Mutations in a minibinder for an ArsR family transcriptional regulator

The target is an ArsR family transcriptional regulator from Haloferacales.

Target sequence: MNSAHGAVALLANSENRVAVLEVLQQGPIDRAAIQAETAVSSATLRRILTDFEARYWIVPQGDTCELTPLGAWAVEEFTNFLNMMQTCCELQQISNGCPETSCRSTFDV

Starting binder sequence: MREYLEEVRRYYEENGVDNAEELYEILEALAEATGKESLRRLIKENRDNFKMLRHIIETFFEIYLS

The predicted pose of the binder on its target:
């Protein structure tokens, strides 16, 4: 199994994770508000927040969750990485035949 | 660059890095290699905190190697 399968699985799971992280960037927020903003099920949201807490990306703040500095850093990097992967997938489907030099140069598009 | 990062991950996983000083040195090398100043600031704030440095390096690998 190579990284191509990991990337596809990551994209499939990261949409919900990215949405939750983006809401958390607004500041401390409770679970009901996150659920309202993201439309993820209660069970999915609990699992995502548990995973983030285990990684120390969030900490509880009374009734709310708040990003740690590590979580804030992860959001920035994760979002940038997903944007790059989406651009690469689109270029692949268009089949413009661009060599890896051009694709590498447009790494961020 | 990916080959270097994979070598560092293998070293970390196989050698049972269990102290903050060594983990800080590894993370500083990763920050230097990637040019990520925000990462350098994050590890400096946690220099003596092994548990935090472990969270940081594992998050780094999840983002760059997964």
């Amino acid at each position: 199994m190579n990284s191509a399968h990991g990337a596809v699985a990551l994209l499939a799971n990261s949409e919900n994770r990215v949405a939750v992280l983006e809401v958390l960037q607004q500041g401390p927020i409770d679970r009901a508000a996150i659920q309202a903003e993201t439309a993820v099920s209660s069970a999915t949201l609990r699992r995502i927040l548990t995973d983030f807490e285990a990684r120390y990306w969030i900490v509880p703040q009374g009734d709310t969750c708040e990003l740690t500095p590590l979580g804030a850093w992860a959001v920035e990097e994760f979002t940038n990485f997903l944007n790059m992967m989406q651009t690469c997938c689109e270029l692949q489907q268009i089949s413009n035949g661009c060599p890896e030099t051009s694709c590498r140069s447009t790494f961020d598009v | 660059m990916r080959e270097y990062l994979e070598e560092v991950r293998r070293y970390y996983e196989e050698n049972g890095v269990d102290n903050a000083e060594e983990l800080y040195e590894i993370l500083e090398a990763l920050a230097e290699a990637t040019g990520k100043e925000s990462l350098r600031r994050l590890i400096k704030e946690n220099r003596d905190n092994f548990k935090m440095l472990r969270h940081i390096i594992e998050t780094f690998f999840e983002i760059y190697l997964s």

Every structure and effect described here is predicted, and none rests on a binding measurement.

The first design has valine in place of Ile63, which lies in the binder's fourth helix against the target's Trp73, Ala74 and Glu77. Our calculations indicate that the mutation disfavors complex formation. Valine still meets Trp73 and Glu77 but loses Ala74, and the binder's Lys36 now leans on Glu77. The shorter side chain probably fills this site less well, and the starting design is kept.

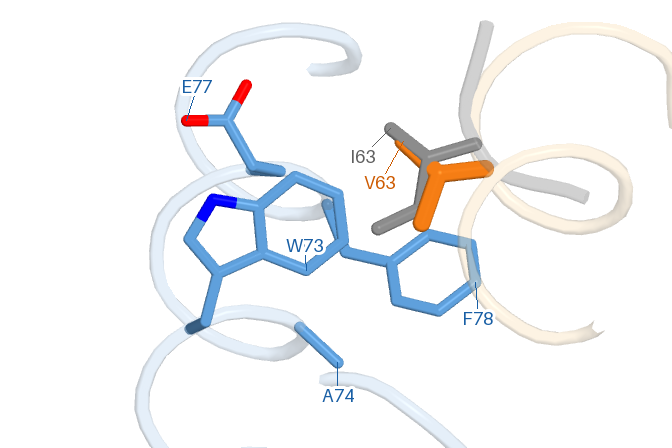
Valine in place of Ile63 near Trp73, Ala74 and Glu77, with the old side chain in gray, the new one in orange and the target's residues in blue. Each close-up shows one of several predicted models, with close polar atoms joined by dashes; a bond that most other predictions lack is treated as absent in the text.

The next design combines valine in place of Leu39, a third-helix residue touching the target's Trp73, with tyrosine in place of His55, a fourth-helix residue resting on the target's Arg55 and Tyr56. Our model estimates that the pair greatly diminishes binding, and it finds no reliable placement for the binder. Valine may fall short of Trp73, or tyrosine may crowd its neighbors; the effects cannot be separated.

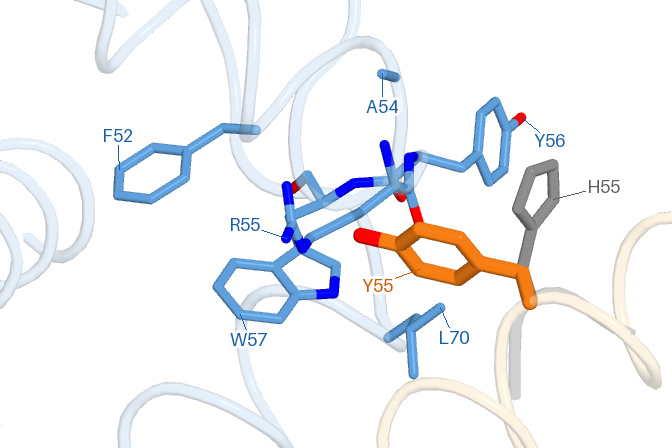
Tyrosine in place of the binder's His55, laid onto the earlier design's pose near the target's Arg55 and Tyr56.

Serine is then put in place of Thr59, which hydrogen-bonds from the fourth helix to the target's Trp57 and nestles among Trp57, Leu70 and Trp73. Against the best design so far, predicted binding is much weaker, and the arrangement of the complex becomes uncertain. Serine retains a hydroxyl but lacks threonine's methyl group, which suggests that nonpolar contact matters here alongside the hydrogen bond.

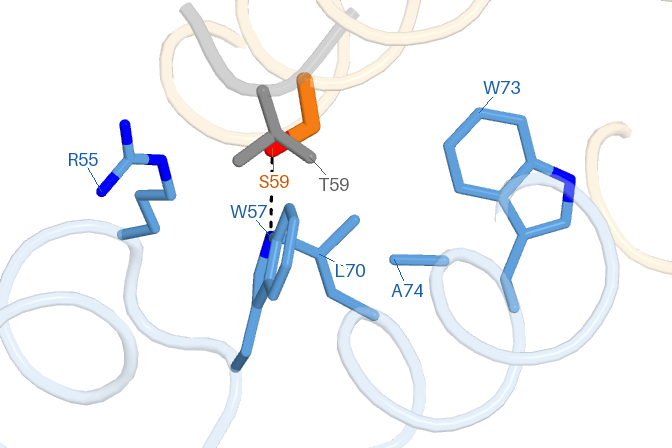
Serine in place of Thr59 among the target's Trp57, Leu70 and Trp73.

Another design has isoleucine in place of the same Thr59 and glutamine in place of Glu62, which forms a salt bridge from the fourth helix to the target's Arg55. For this pair, the model expects binding to fall steeply, and no dependable complex emerges. Isoleucine removes the hydroxyl that bonds to Trp57, while glutamine removes the charge that attracts Arg55. Either loss could be responsible.

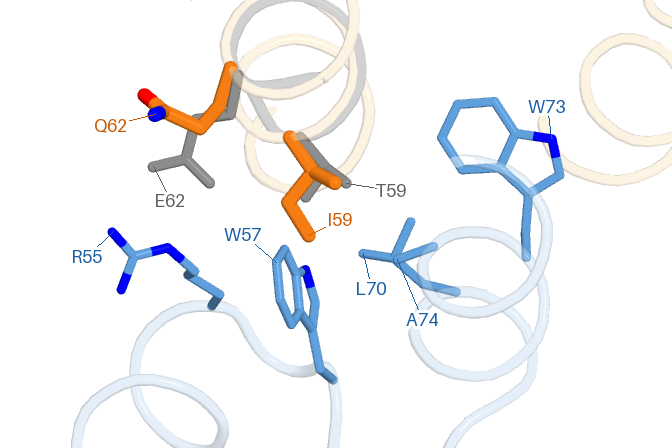
Isoleucine in place of Thr59 and glutamine in place of Glu62, laid onto the earlier design's pose near the target's Arg55 and Trp57.

Glutamine in place of Asn46, in the binder's third helix, comes together with methionine in place of Glu58, in the fourth. Neither original residue has a lasting contact with the target. Predicted binding goes up. The new residues make no lasting contact either, so the interface does not explain the gain. Both favor helices and might steady the fold, though neither can be credited alone. This becomes the best design so far, and both mutations are carried forward.

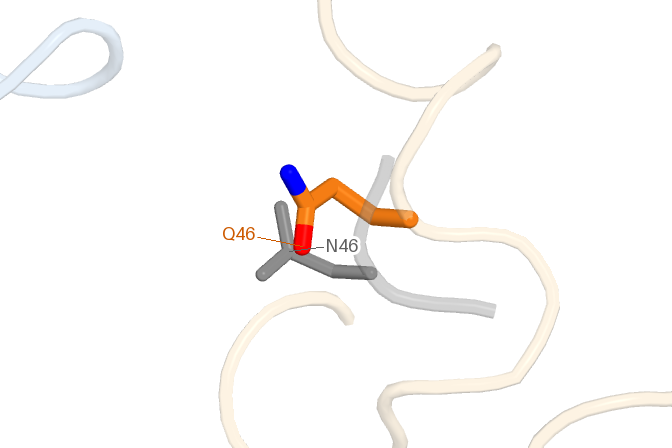
Glutamine in place of Asn46, with no target residue close enough to be drawn.

On this background, serine in place of Thr59 is combined with valine in place of Ile63, shortening side chains that both touch the target's Trp73. Our calculations indicate that the combination disfavors complex formation. Ser59 keeps the hydrogen bond to Trp57 and the contacts with Trp57 and Leu70, but loses Trp73, as does the binder's Leu39. Val63 touches Trp73 and Phe78. Thinner coverage of Trp73 is a plausible cause, although the contacts do not show why the setback is milder than with serine alone in the starting design.

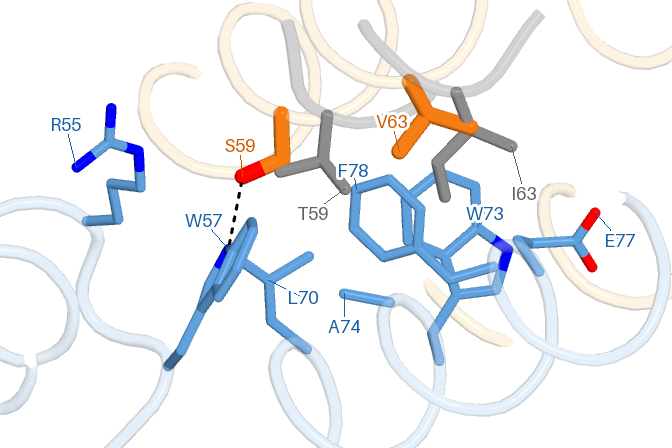
Serine in place of Thr59 and valine in place of Ile63, near the target's Trp57, Leu70, Trp73 and Phe78.

The following design pairs phenylalanine in place of Ser38 with leucine in place of Thr59. From the third helix, Ser38 hydrogen-bonds to the target's Trp73 and Glu77, while Thr59 bonds to Trp57. Our model estimates that these mutations sharply diminish binding, and it cannot settle on a bound arrangement. Both exchange a small hydroxyl-bearing side chain for a larger nonpolar one, so lost hydrogen bonds or crowding at either site could account for the result.

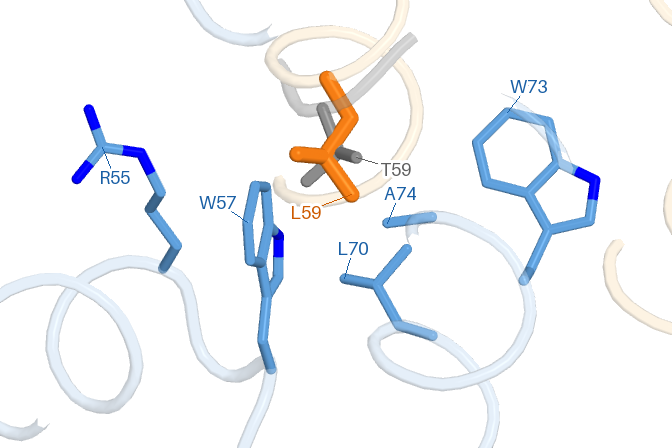
Leucine in place of Thr59, laid onto the earlier design's pose near the target's Trp57, Leu70 and Trp73.

Arginine is next put in place of Leu39, which lies against the target's Trp73. Compared with the best design so far, binding is predicted to be far weaker, with no trustworthy position for the binder. Arginine can stack on tryptophan in other settings, but here a long, charged side chain is probably a poor substitute for a compact hydrophobic one.

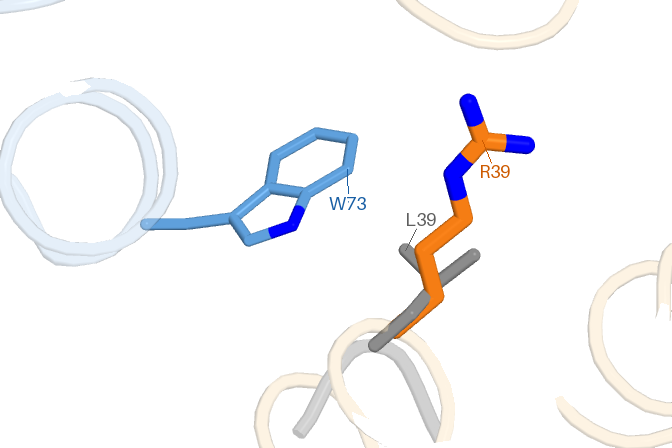
Arginine in place of Leu39 beside the target's Trp73.

Methionine in place of Leu39 keeps the residue facing the target's Trp73 nonpolar. For this mutation, the model expects binding to fall a long way. Methionine still touches Trp73, so the contacts alone do not explain the drop. Leucine's branched shape may fit this spot, or support the binder's own core, in a way that a flexible, unbranched chain does not.

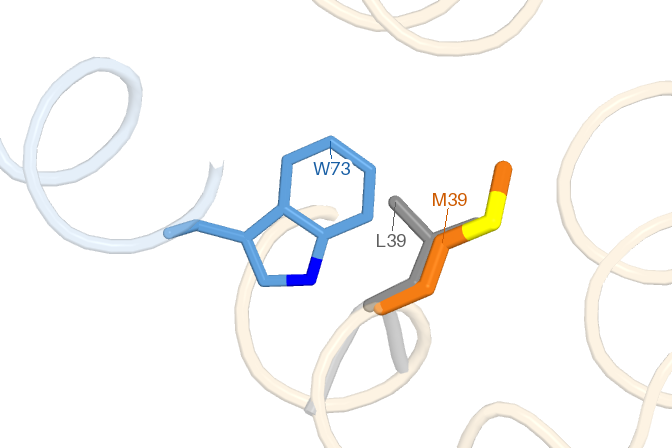
Methionine in place of Leu39 beside the target's Trp73.

In the binder's first helix, arginine goes in place of Tyr11, which has no regular partner on the target. Computed binding goes up. Arginine has no such partner either, so any benefit is presumably indirect, perhaps through helix stability or the binder's overall charge. The mutation joins Gln46 and Met58 in the best design so far.

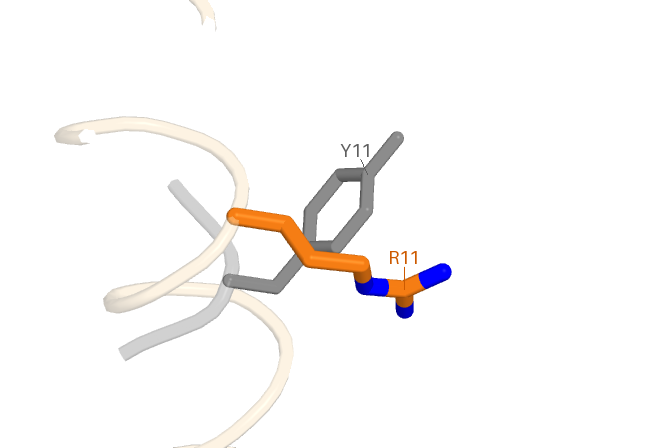
Arginine in place of Tyr11, with no target residue near enough to be drawn.

The next design has proline in place of Met52, which reaches from the fourth helix to the target's Tyr56 and Leu70. Our calculations indicate that this strongly disfavors complex formation, and they leave the binder's position unresolved. Proline lacks both methionine's reach and the backbone amide hydrogen used in helical bonding, so it probably distorts the helix that carries much of the interface.

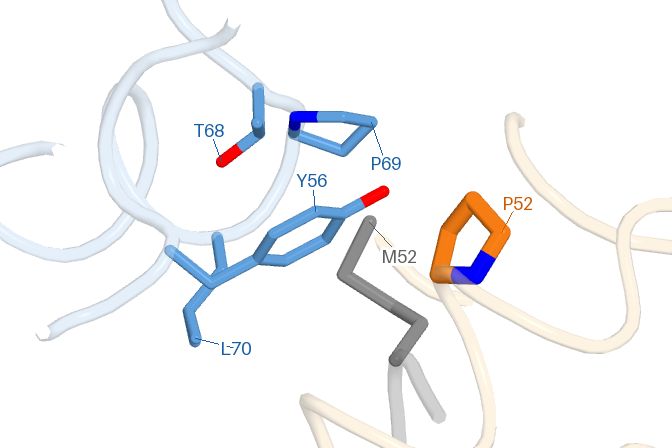
Proline in place of Met52 near the target's Tyr56 and Leu70.

Phenylalanine is then put in place of Ile63, which in the best design so far touches only the target's Trp73. Our model estimates that the mutation boosts binding. The ring reaches Ala7, Ala74, Glu77 and Phe78 as well as Trp73. It appears to fill a largely hydrophobic recess that isoleucine only partly occupies, consistent with the poorer showing of the smaller valine. Phe63 is carried forward.

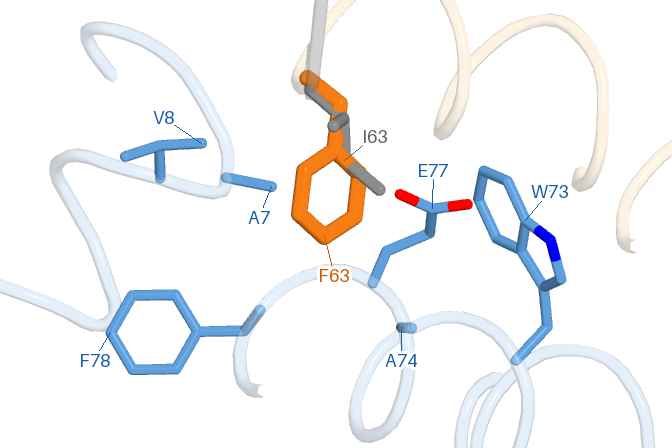
Phenylalanine in place of Ile63 among the target's Ala7, Trp73, Ala74, Glu77 and Phe78.

Arginine in place of Glu13 reverses a charge in the binder's first helix, at a position with no persistent target contact. This design and the best design so far are about equivalent in predicted binding. Arginine also finds no stable partner, which suggests that added positive charge is not useful in itself. Glu13 is retained.

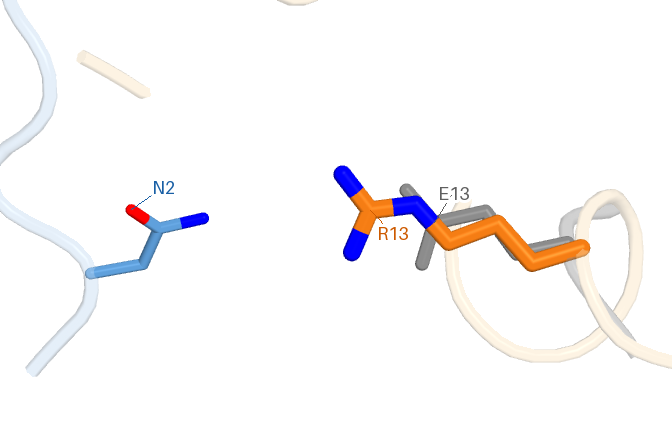
Arginine in place of Glu13, with the target's Asn2 nearby.

Alanine goes in place of Leu23, a residue of the binder's second helix that does not engage the target. For this mutation, the model expects binding to hold roughly level. Alanine likewise stays off the interface, and a new contact between the binder's Gln46 and the target's Pro69 brings no evident advantage. The leucine seems dispensable for recognition, but with nothing gained it stays.

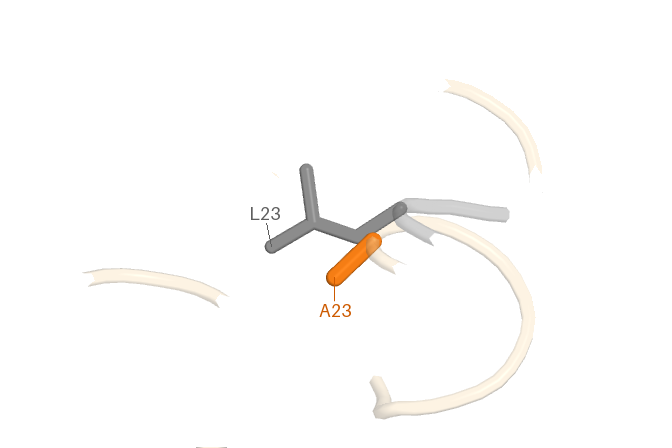
Alanine in place of Leu23, with no target residue within drawing range.

Alanine in place of Leu42 is combined with serine in place of Thr59. Leu42 projects from the third helix onto the target's Pro69, Leu70 and Trp73, and Thr59 also touches the latter two. Predicted binding goes down sharply, and no convincing bound arrangement is found. Trimming both residues probably leaves a gap over this hydrophobic patch. Since serine alone is already very costly in the starting design, alanine's share is unknown.

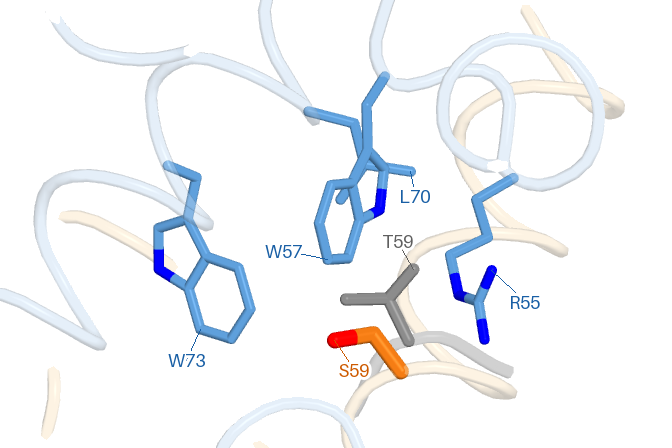
Serine in place of Thr59, laid onto the earlier design's pose near the target's Trp57, Leu70 and Trp73.

Glutamine is put in place of the binder's Arg54, which lies in the fourth helix but has no sustained contact with the target. Our calculations indicate that the mutation is essentially neutral toward complex formation. Glutamine makes no such contact either, so this position probably faces solvent, where either polar residue serves. The mutation is not adopted.

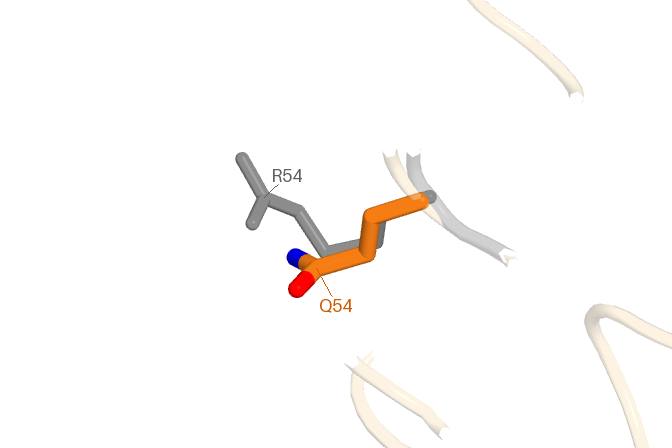
Glutamine in place of Arg54, with no target residue close enough to appear.

Histidine then goes in place of Phe63, whose ring sits among the target's Ala7, Trp73, Ala74, Glu77 and Phe78. Our model estimates that this greatly diminishes binding. The binder shifts on the target, and histidine touches only Glu77 and Phe81. An aromatic ring is apparently not enough, as the smaller, more polar imidazole seems ill suited to the hydrophobic recess.

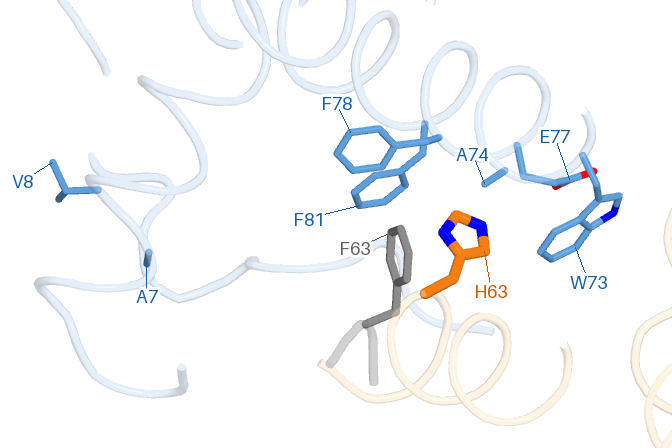
Histidine in place of Phe63, with the target's Trp73, Glu77, Phe78 and Phe81.

A further design has histidine in place of Lys36, a loop residue that forms a salt bridge with the target's Glu77, and phenylalanine in place of Leu39, which touches Trp73. Relative to the best design so far, predicted binding is weaker. Histidine only grazes Glu77, phenylalanine maintains contact with Trp73, and the binder's Gln46 meets Pro69. The lost salt bridge is a likely cost, but other replacements of Leu39 also fare poorly, so the ring may contribute.

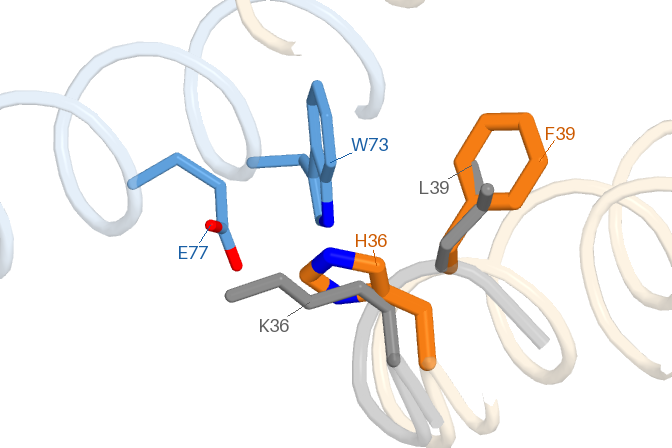
Histidine in place of Lys36 and phenylalanine in place of Leu39, near the target's Trp73 and Glu77.

Phenylalanine in place of Tyr64 removes a hydroxyl that hydrogen-bonds from the fourth helix to the target's Glu77. For this mutation, the model expects binding to hold about steady. The bond is lost, and the ring lies against Trp73. Either that contact compensates or the bond is worth little, and Tyr64 is kept.

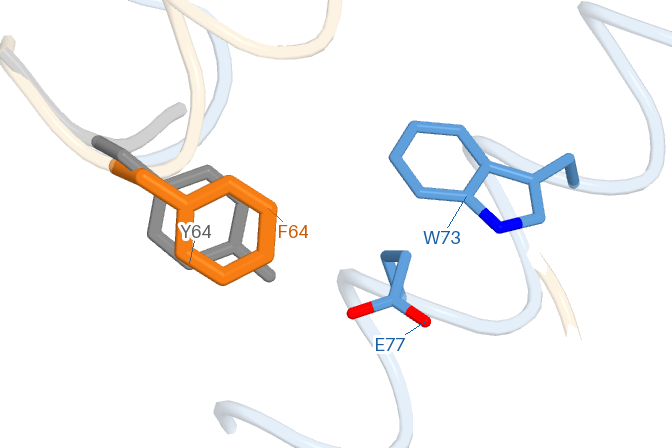
Phenylalanine in place of Tyr64 near the target's Trp73 and Glu77.

The best design overall carries arginine in place of Tyr11, glutamine in place of Asn46, methionine in place of Glu58 and phenylalanine in place of Ile63. It is predicted to bind far better than the starting design, through a confidently modelled interface.

Final binder sequence: MREYLEEVRRRYEENGVDNAEELYEILEALAEATGKESLRRLIKEQRDNFKMLRHIIMTFFEFYLS

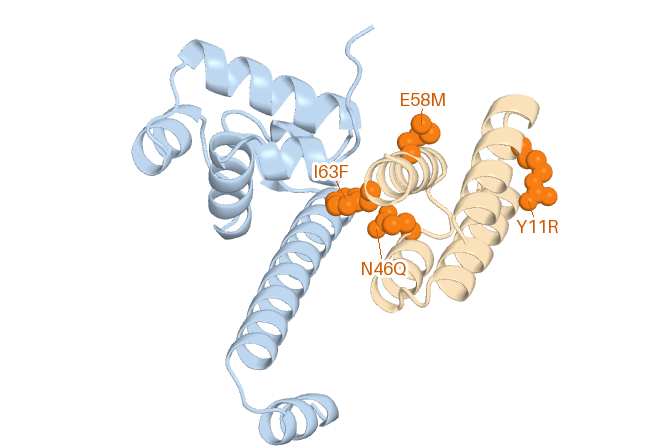
The whole final complex, with the target in pale blue, the binder in pale orange and the side chains that differ from the start as orange spheres.

The predictions favor a binder whose third and fourth helices closely cover the target's Leu70 and Trp73. On the binder, position 63 calls for a large hydrophobic ring, with phenylalanine preferred to isoleucine, valine or histidine. Position 59 favors threonine, which offers both a hydroxyl for Trp57 and a methyl group for the nonpolar surface. Position 39 favors leucine, over even the similarly hydrophobic methionine. Leu42, Met52 and Ile56 complete the cover of Leu70, while Lys51, Met52 and His55 lie against the target's Tyr56.

Around this core, the favored design sets Lys36 against the target's Glu77, Glu62 against its Arg55, and Ser38 where it can hydrogen-bond to Trp73 and Glu77, although these residues are changed only in paired mutations. Position 64 accepts tyrosine or phenylalanine. Positions away from the interface are more tolerant and can yield indirect gains. The predictions argue against shrinking the side chains around Trp73, placing charge at position 39 or polarity at position 63, and introducing proline at position 52 in the fourth helix.